Student: A tyrosine stands out on this face of the bacterial ribonuclease VapC, an aromatic ring among arginines and glutamates.

The target sequence is: MPLYMLDTDISSYIMKRTHEAVLRRLRKTAVSDVCISAITQAELAYGVEVSPRKSQDAEALHEFLRYVQVLGFPSEAGTDYAQIRAHLKQRGTMIGANDLLIAAHARALKLTLVTNNTREFSRVPGLTLENWAAPARAR

The starting minibinder, 76 residues long, is: SEEGLSPEELRALRARRRQANSEELFDMVERGDELKREAEESGSEEVQKAYEELDAAVDEKKEEYIRQGEEDAAQE

The two are predicted to dock like this:
């Protein structure tokens, strides 16, 4: 069972090599410990479909999928989804529809969600977050 | 070598091995990206063939390293 689920934005950073800190951390993380949701795969595939550089971006997605395991959305995550959605609606702090599914997926499997969008995902109760894109703190 | 290691030392050895395996896989994928670009720019059939061979090896290594990590988790 993996330990880390990468969100769509972190995954895109890896594909496009835009964030060295993320690449360094991925390189040091066991491939057996890293996954993405099939929801993230779908979002990345859509990005390729609409890309002005479709062939280049399709190759980048292909190579990215070599770094990670892709997990199907499990039926047990439906309970997590319902609980998170109800919680966020009651507080008036809803997040994006696909982000909600990804959060439910990670929480159901007790994975740490790796995201640069910690402001939105911190709204989700019971979800552990890490930000691999954050700058190294000066000491 | 695993002989004579404490449980803590054995867990550390396995963790370093998993990290080294992931670093190797990462480097193989990066090299493949370089070969692909070189093949496209040069039109070289030799470079294209090298890319295809590396790409196949990446698939095999990824499956192997995932299996090894699952085995390590079962031991720990």
């Amino acid at each position: 069972m993996p330990l880390y689920m990468l969100d769509t934005d972190i995954s895109s950073y890896i594909m496009k090599r835009t964030h060295e800190a993320v690449l360094r951390r991925l390189r040091k993380t066991a491939v057996s410990d890293v996954c993405i949701s099939a929801i993230t795969q779908a979002e990345l595939a859509y990005g390729v479909e609409v890309s002005p550089r479709k062939s280049q971006d399709a190759e980048a997605l292909h190579e990215f999928l070599r770094y990670v395991q892709v997990l199907g959305f499990p039926s047990e995550a439906g309970t997590d989804y319902a609980q998170i959605r109800a919680h966020l609606k009651q507080r008036g702090t809803m997040i994006g529809a696909n982000d909600l599914l990804i959060a439910a997926h990670a929480r159901a499997l007790k994975l740490t969600l790796v995201t640069n969008n910690t402001r939105e995902f911190s709204r989700v109760p019971g979800l552990t977050l890490e930000n691999w894109a954050a700058p190294a703190r000066a000491r | 070598s695993e002989e004579g290691l404490s449980p803590e030392e054995l867990r550390a050895l396995r963790a370093r091995r998993r990290q080294a395996n992931s670093e190797e896989l990462f480097d193989m994928v990066e090299r493949g990206d370089e070969l692909k670009r070189e093949a496209e720019e040069s039109g070289s059939e030799e470079v294209q063939k090298a890319y295809e061979e590396l790409d196949a090896a990446v698939d095999e290594k990824k499956e192997e390293y995932i299996r090894q990590g699952e085995e390590d988790a079962a031991q720990e």

How do they meet?

Tutor: That tyrosine is Y67. The binder's first helix lies against it and the target stretch from L26 to V31, while the second passes target R66 and Q69. Every structure and binding outcome we discuss is a computational prediction rather than a measurement. Each mutant is compared with the parent sequence, meaning the best design so far.

Student: What does I to H at position 66, in the binder's second helix, do?

Tutor: It brings a large predicted loss. Binder I66 rests against target Q69, and with histidine there is no reliable model of the complex. A more polar ring may be a poor substitute for that hydrocarbon surface.

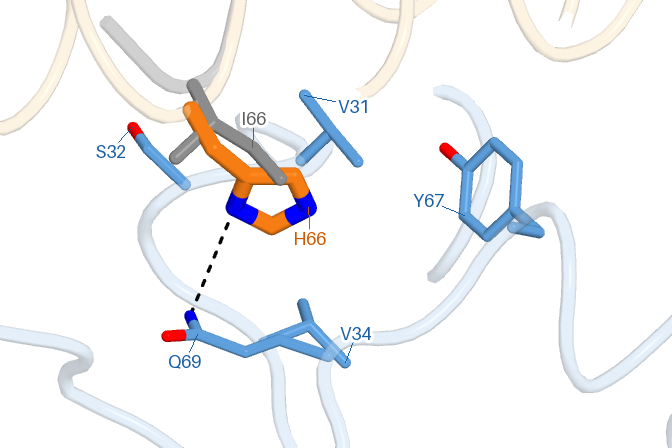
I to H at position 66 near target V31 and Q69, with the old side chain gray, the new one orange and target residues blue. Only one of the repeated predictions is pictured each time, with dashes for its possible hydrogen bonds; some don't hold up in repeat predictions, and the text doesn't count them.

Student: And F to S at position 26, in the first helix?

Tutor: Predicted binding is greatly reduced. The phenylalanine lies against target L26, R27 and Y67, whereas the mutant cannot be placed with confidence. Serine is probably too small and polar to fill that space.

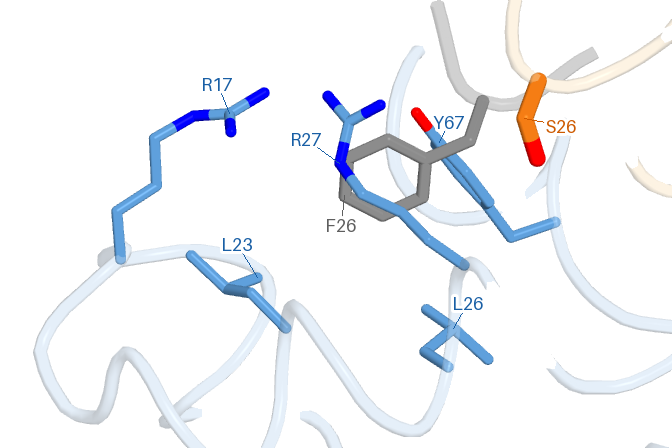
F to S at position 26, with target L26, R27 and Y67.

Student: What about E to W at position 23 together with E to I at position 30?

Tutor: The pair is expected to hurt badly. On the first helix, E23 touches target R27 and E30 forms a salt bridge with target R17. No dependable arrangement emerges for the mutant. Removing acids beside arginines could be costly, but neither mutation can be blamed alone.

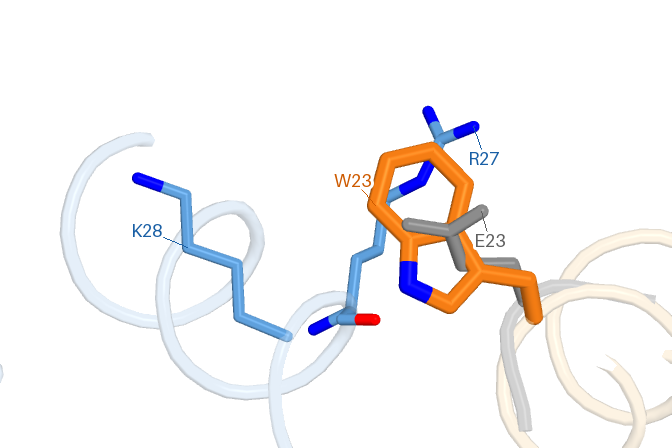
E to W at position 23, with target R27 and K28.

Student: Suppose we combine R to K at position 18 with K to H at position 62?

Tutor: Predicted affinity is much lower, and the binder's placement becomes uncertain. In the parent sequence, R18 touches target A30, while K62, on the second helix, lies along target R66 and hydrogen bonds to the backbone of L65 and V68. Histidine may lack the reach for those bonds, though either mutation could contribute.

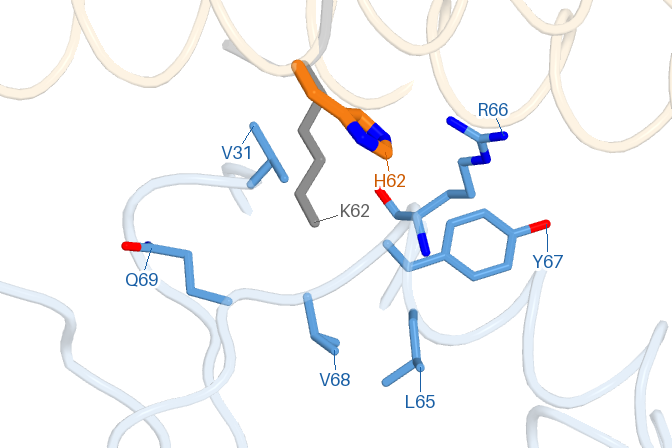
K to H at position 62, overlaid on the parent's pose, with target L65, R66 and V68.

Student: How about S to Q at position 22 with V to I at position 58?

Tutor: That is a predicted gain, and both mutations enter the parent sequence. Binder S22 touches target A30 and hydrogen bonds to the backbone of T29. Glutamine reaches further from the first helix, bonding to the backbone of target L26, T29, V31 and Y67. Its amide can both donate and accept hydrogen bonds, which suits exposed backbone. On the second helix, isoleucine leans on target R66 as valine does. Binder K62 and I66 also gain contact with target V31, while E30 loses its bridge to target R17. This mutant alone cannot divide the credit.

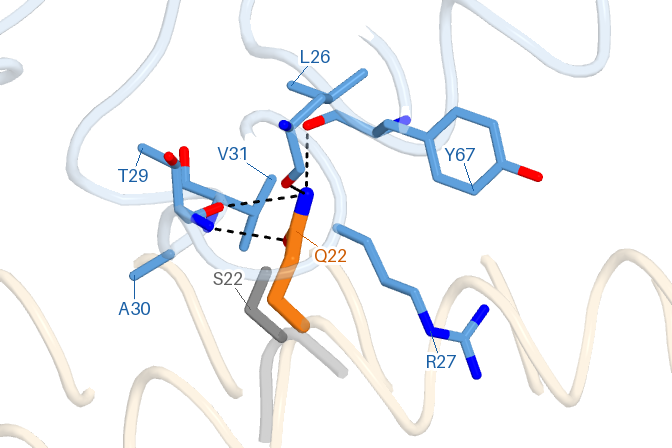
S to Q at position 22, with target L26, T29, V31 and Y67.

Student: What follows from V to W at position 29?

Tutor: A large predicted loss. This first-helix valine sits against target E63, R66 and Y67. Tryptophan gives up R66 but reaches target I14 and R17 and bonds to the backbone of E63. Among other shifts, binder Q22 loses its contacts with target L26 and R27, and R18 leaves target A30. The bulky ring may disturb the surrounding fit despite its added contacts.

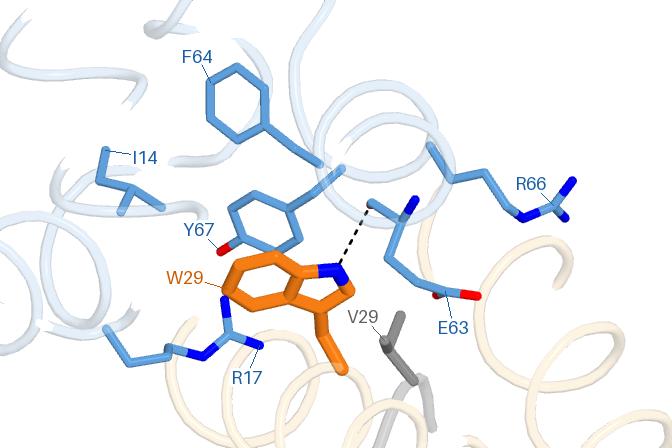
V to W at position 29, with target I14, R17, E63 and Y67.

Student: And D to S at position 33, further along that helix?

Tutor: Predicted binding is essentially unchanged, so the parent sequence stays. Aspartate sits near the like charges of target E59 and E63, whereas serine hydrogen bonds to E63. However, binder K36 loses a salt bridge with target E59, which may offset the benefit.

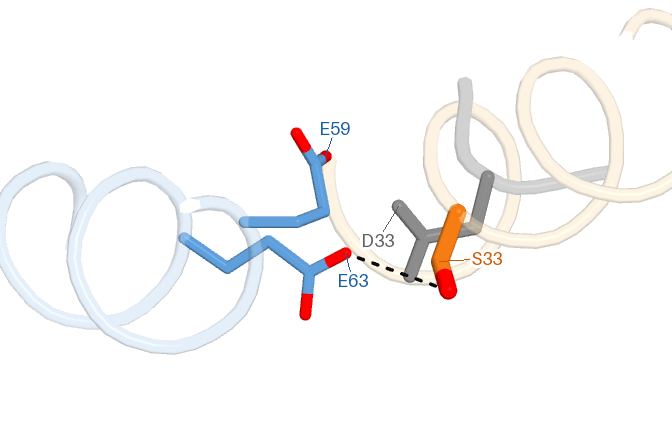
D to S at position 33, with target E59 and E63.

Student: What does Y to W at position 65 do?

Tutor: It is expected to help, and it joins the parent sequence. Either ring, on the second helix, only grazes target V31 and S32, so direct contacts do not explain the result. The effect may be indirect: binder E23 gains a salt bridge with target R27 and L25 meets target Y67, although Q22 stops pressing on target V31 and K36 loses its bridge to target E59.

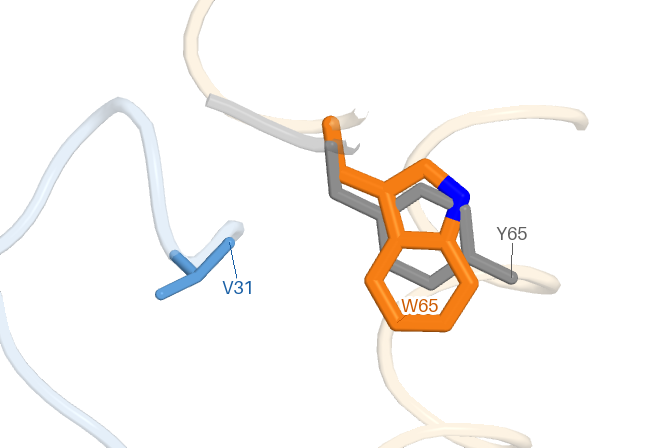
Y to W at position 65, with target V31.

Student: How does G to N at position 32 fare?

Tutor: Predicted affinity is about the same, and glycine stays. This first-helix position has no lasting target contact, and asparagine merely brushes target R66, probably too lightly to matter.

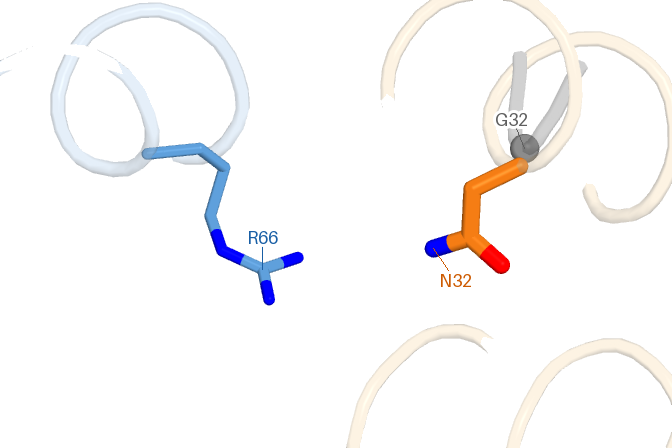
G to N at position 32, with target R66.

Student: And Q to T at position 75?

Tutor: There is no clear predicted gain or loss, so it is not kept. At this far end of the second helix, neither side chain steadily engages the target.

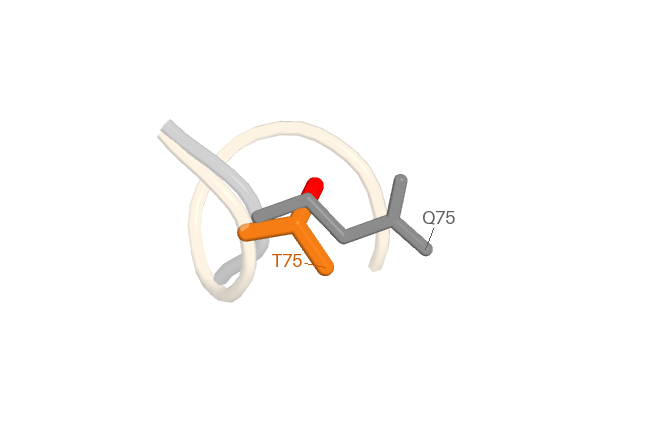
Q to T at position 75, with no target residue close enough to draw.

Student: What about F to Q at position 26?

Tutor: Predicted binding is sharply reduced. The ring's contacts with target L26, R27 and Y67 give way to a complex that cannot be modelled reliably. Glutamine is longer than serine, so length alone seems unable to replace a broad nonpolar face.

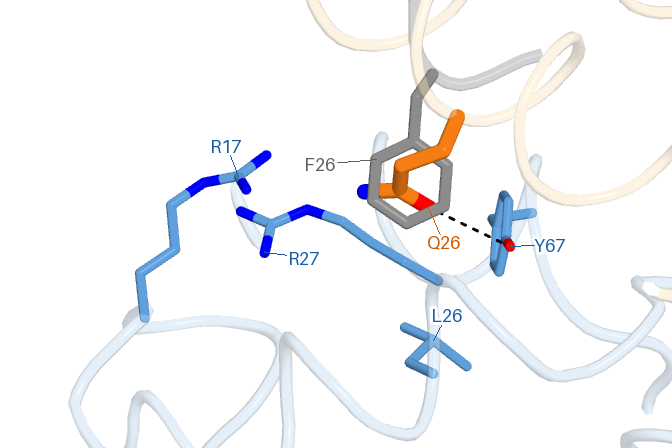
F to Q at position 26, with target L26, R27 and Y67.

Student: What happens with K to I at position 62?

Tutor: It is expected to hurt greatly. Lysine touches target V31 and R66 and bonds to the backbone of L65 and V68, while the mutant finds no convincing placement. Isoleucine's side chain cannot donate hydrogen bonds. Along with the earlier histidine mutant, this suggests a need for a long chain ending in a donor.

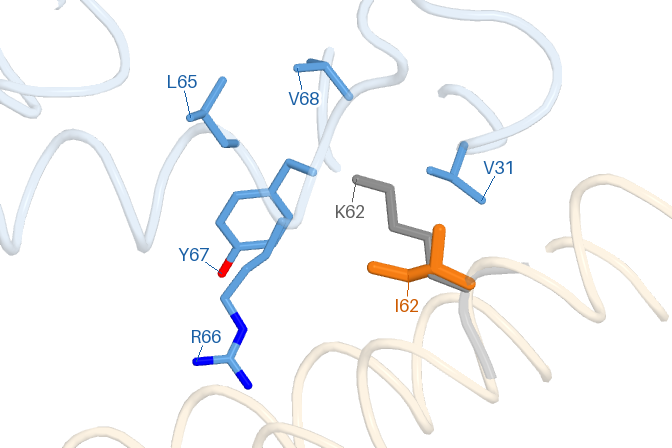
K to I at position 62, overlaid on the parent's pose, with target V31, L65, R66 and V68.

Student: And F to V at position 26?

Tutor: Predicted affinity is far lower. Valine keeps contact with target R27 but no longer reaches L26 or Y67, and binder E23 loses its hold on R27. Being nonpolar is apparently insufficient: serine, glutamine and valine all lack the large flat ring that spans this patch.

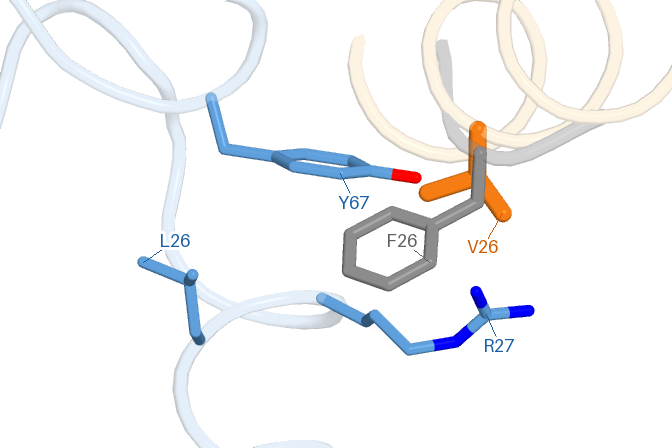
F to V at position 26, with target L26, R27 and Y67.

Student: What if we make Q to S at position 22, restoring the starting residue?

Tutor: That gives a predicted loss. Serine retains the backbone bond to target T29 and the contact with A30, but not the bonds to L26 and V31. Elsewhere, binder E30 and K36 regain salt bridges, while E23, L25 and D55 lose interactions. Because I58 remains, this mutant shows that glutamine itself contributes to predicted binding.

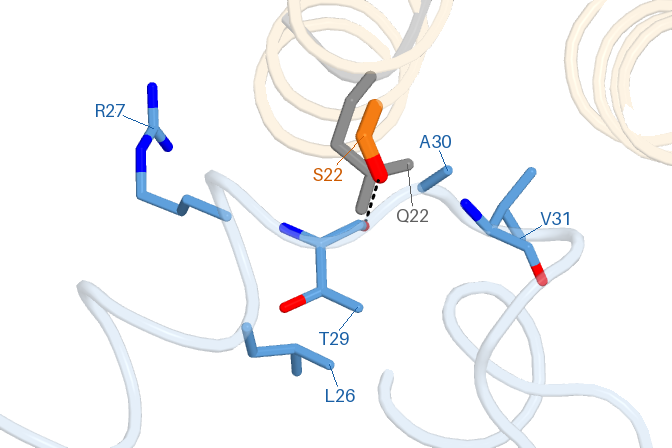
Q to S at position 22, with target L26, T29, A30 and V31.

Student: How about I to Q at position 58?

Tutor: Predicted binding is much reduced. Isoleucine lies against target R66, and with glutamine the docking is uncertain. Arginine has a hydrocarbon stem beneath its charged tip, which plausibly prefers valine or isoleucine to a polar amide.

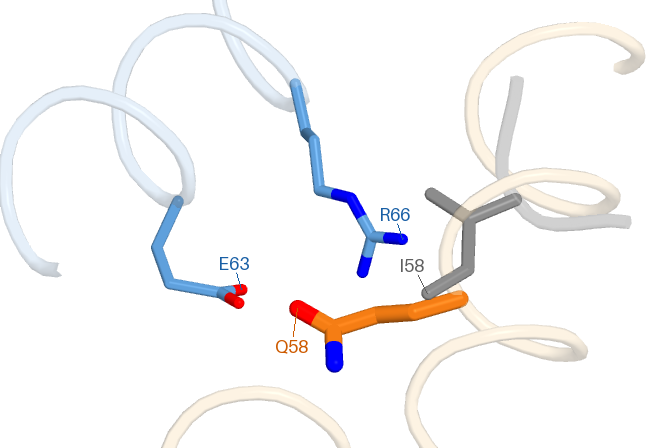
I to Q at position 58, with target E63 and R66.

Student: What comes of Q to N at position 22 plus Y to F at position 51?

Tutor: Together they bring a large predicted loss. Asparagine still bonds to the backbone of target T29 and V31, but trades the L26 bond for one to R27 and no longer nestles against R27 and T29. On the second helix, Y51 skims target H62, while phenylalanine makes no lasting contact. The shorter amide may fit less well, but the two effects are not separated.

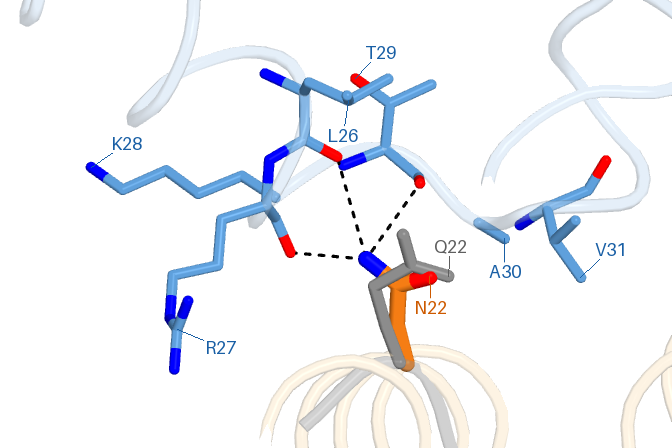
Q to N at position 22, with target L26, R27, T29 and V31.

Student: What does D to S at position 33 do in the current parent sequence?

Tutor: Here predicted binding is improved, and the mutation is kept. Serine again replaces a like-charge encounter with target E63 by a hydrogen bond. The parent sequence now carries W65 and already lacks the bridge from K36 to target E59, so perhaps the benefit comes without the earlier cost.

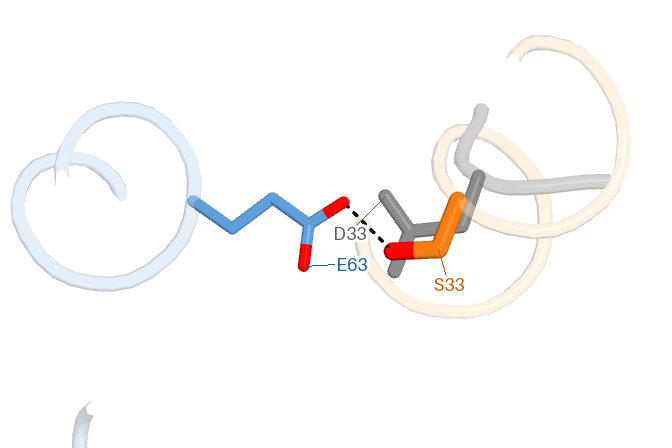
D to S at position 33, with target E63.

Student: And R to K at position 16 with S to T at position 42?

Tutor: Predicted affinity hardly moves, and neither is adopted. Both are conservative mutations in the first helix, without steady target contact before or after.

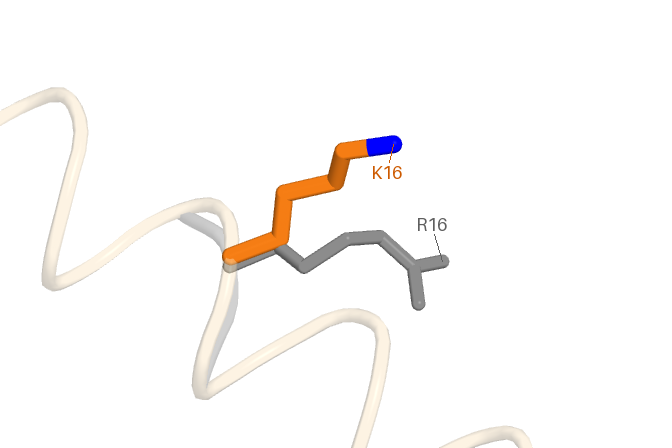
R to K at position 16, with no target residue close enough to draw.

Student: What about R to E at position 31?

Tutor: Predicted binding is effectively unchanged, so arginine stays. Neither residue at this first-helix position holds onto the target, which probably explains why reversing the charge matters so little.

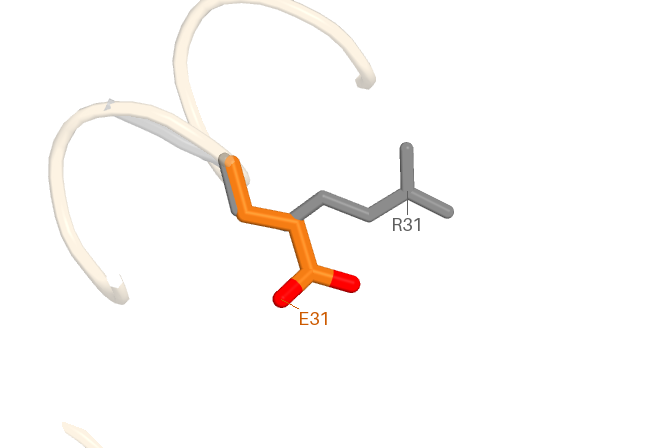
R to E at position 31, with no target residue close enough to draw.

Student: Which design is best overall?

Tutor: The one carrying S to Q at position 22, D to S at position 33, V to I at position 58 and Y to W at position 65. It shows a large predicted gain over the start, and its interface is modelled with confidence.

Its sequence is: SEEGLSPEELRALRARRRQANQEELFDMVERGSELKREAEESGSEEVQKAYEELDAAIDEKKEEWIRQGEEDAAQE

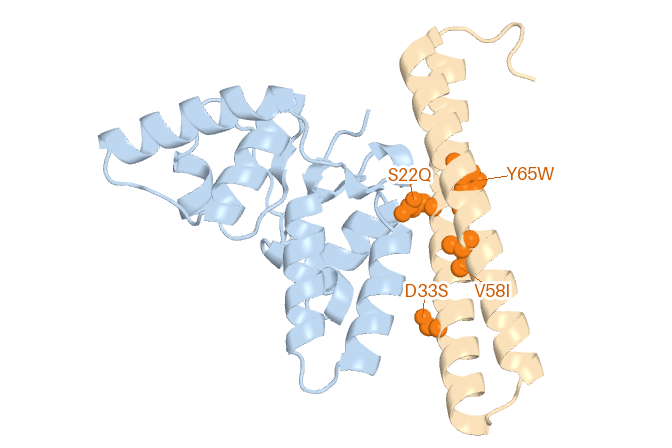
The whole final complex, with the target pale blue, the binder pale orange and side chains that differ from the start as orange spheres.

Student: So what does this target want from a binder?

Tutor: On the first helix, the predictions favor glutamine at position 22, long enough to bond to the backbone of target L26, T29 and V31, and phenylalanine at 26, spanning target L26, R27 and Y67. They prefer compact valine to tryptophan at 29. At 33, neutral serine suits target E63 better than an acid does, though the advantage appears only with W65 present.

On the second helix, they favor a branched nonpolar residue at 58 against target R66, whose charge is met by binder D55 and D59. They also favor lysine at 62 to reach the target backbone, tryptophan at 65 for reasons that remain unclear, and isoleucine over histidine at 66, beside target V31 and Q69.

They argue against shortening position 22, removing the ring at 26, crowding 29, making 58 polar, losing the amine at 62, or making the acids at 23 and 30 both hydrophobic. The mutations at 16, 31, 32, 42 and 75, with little or no target contact, leave predicted binding about where it is.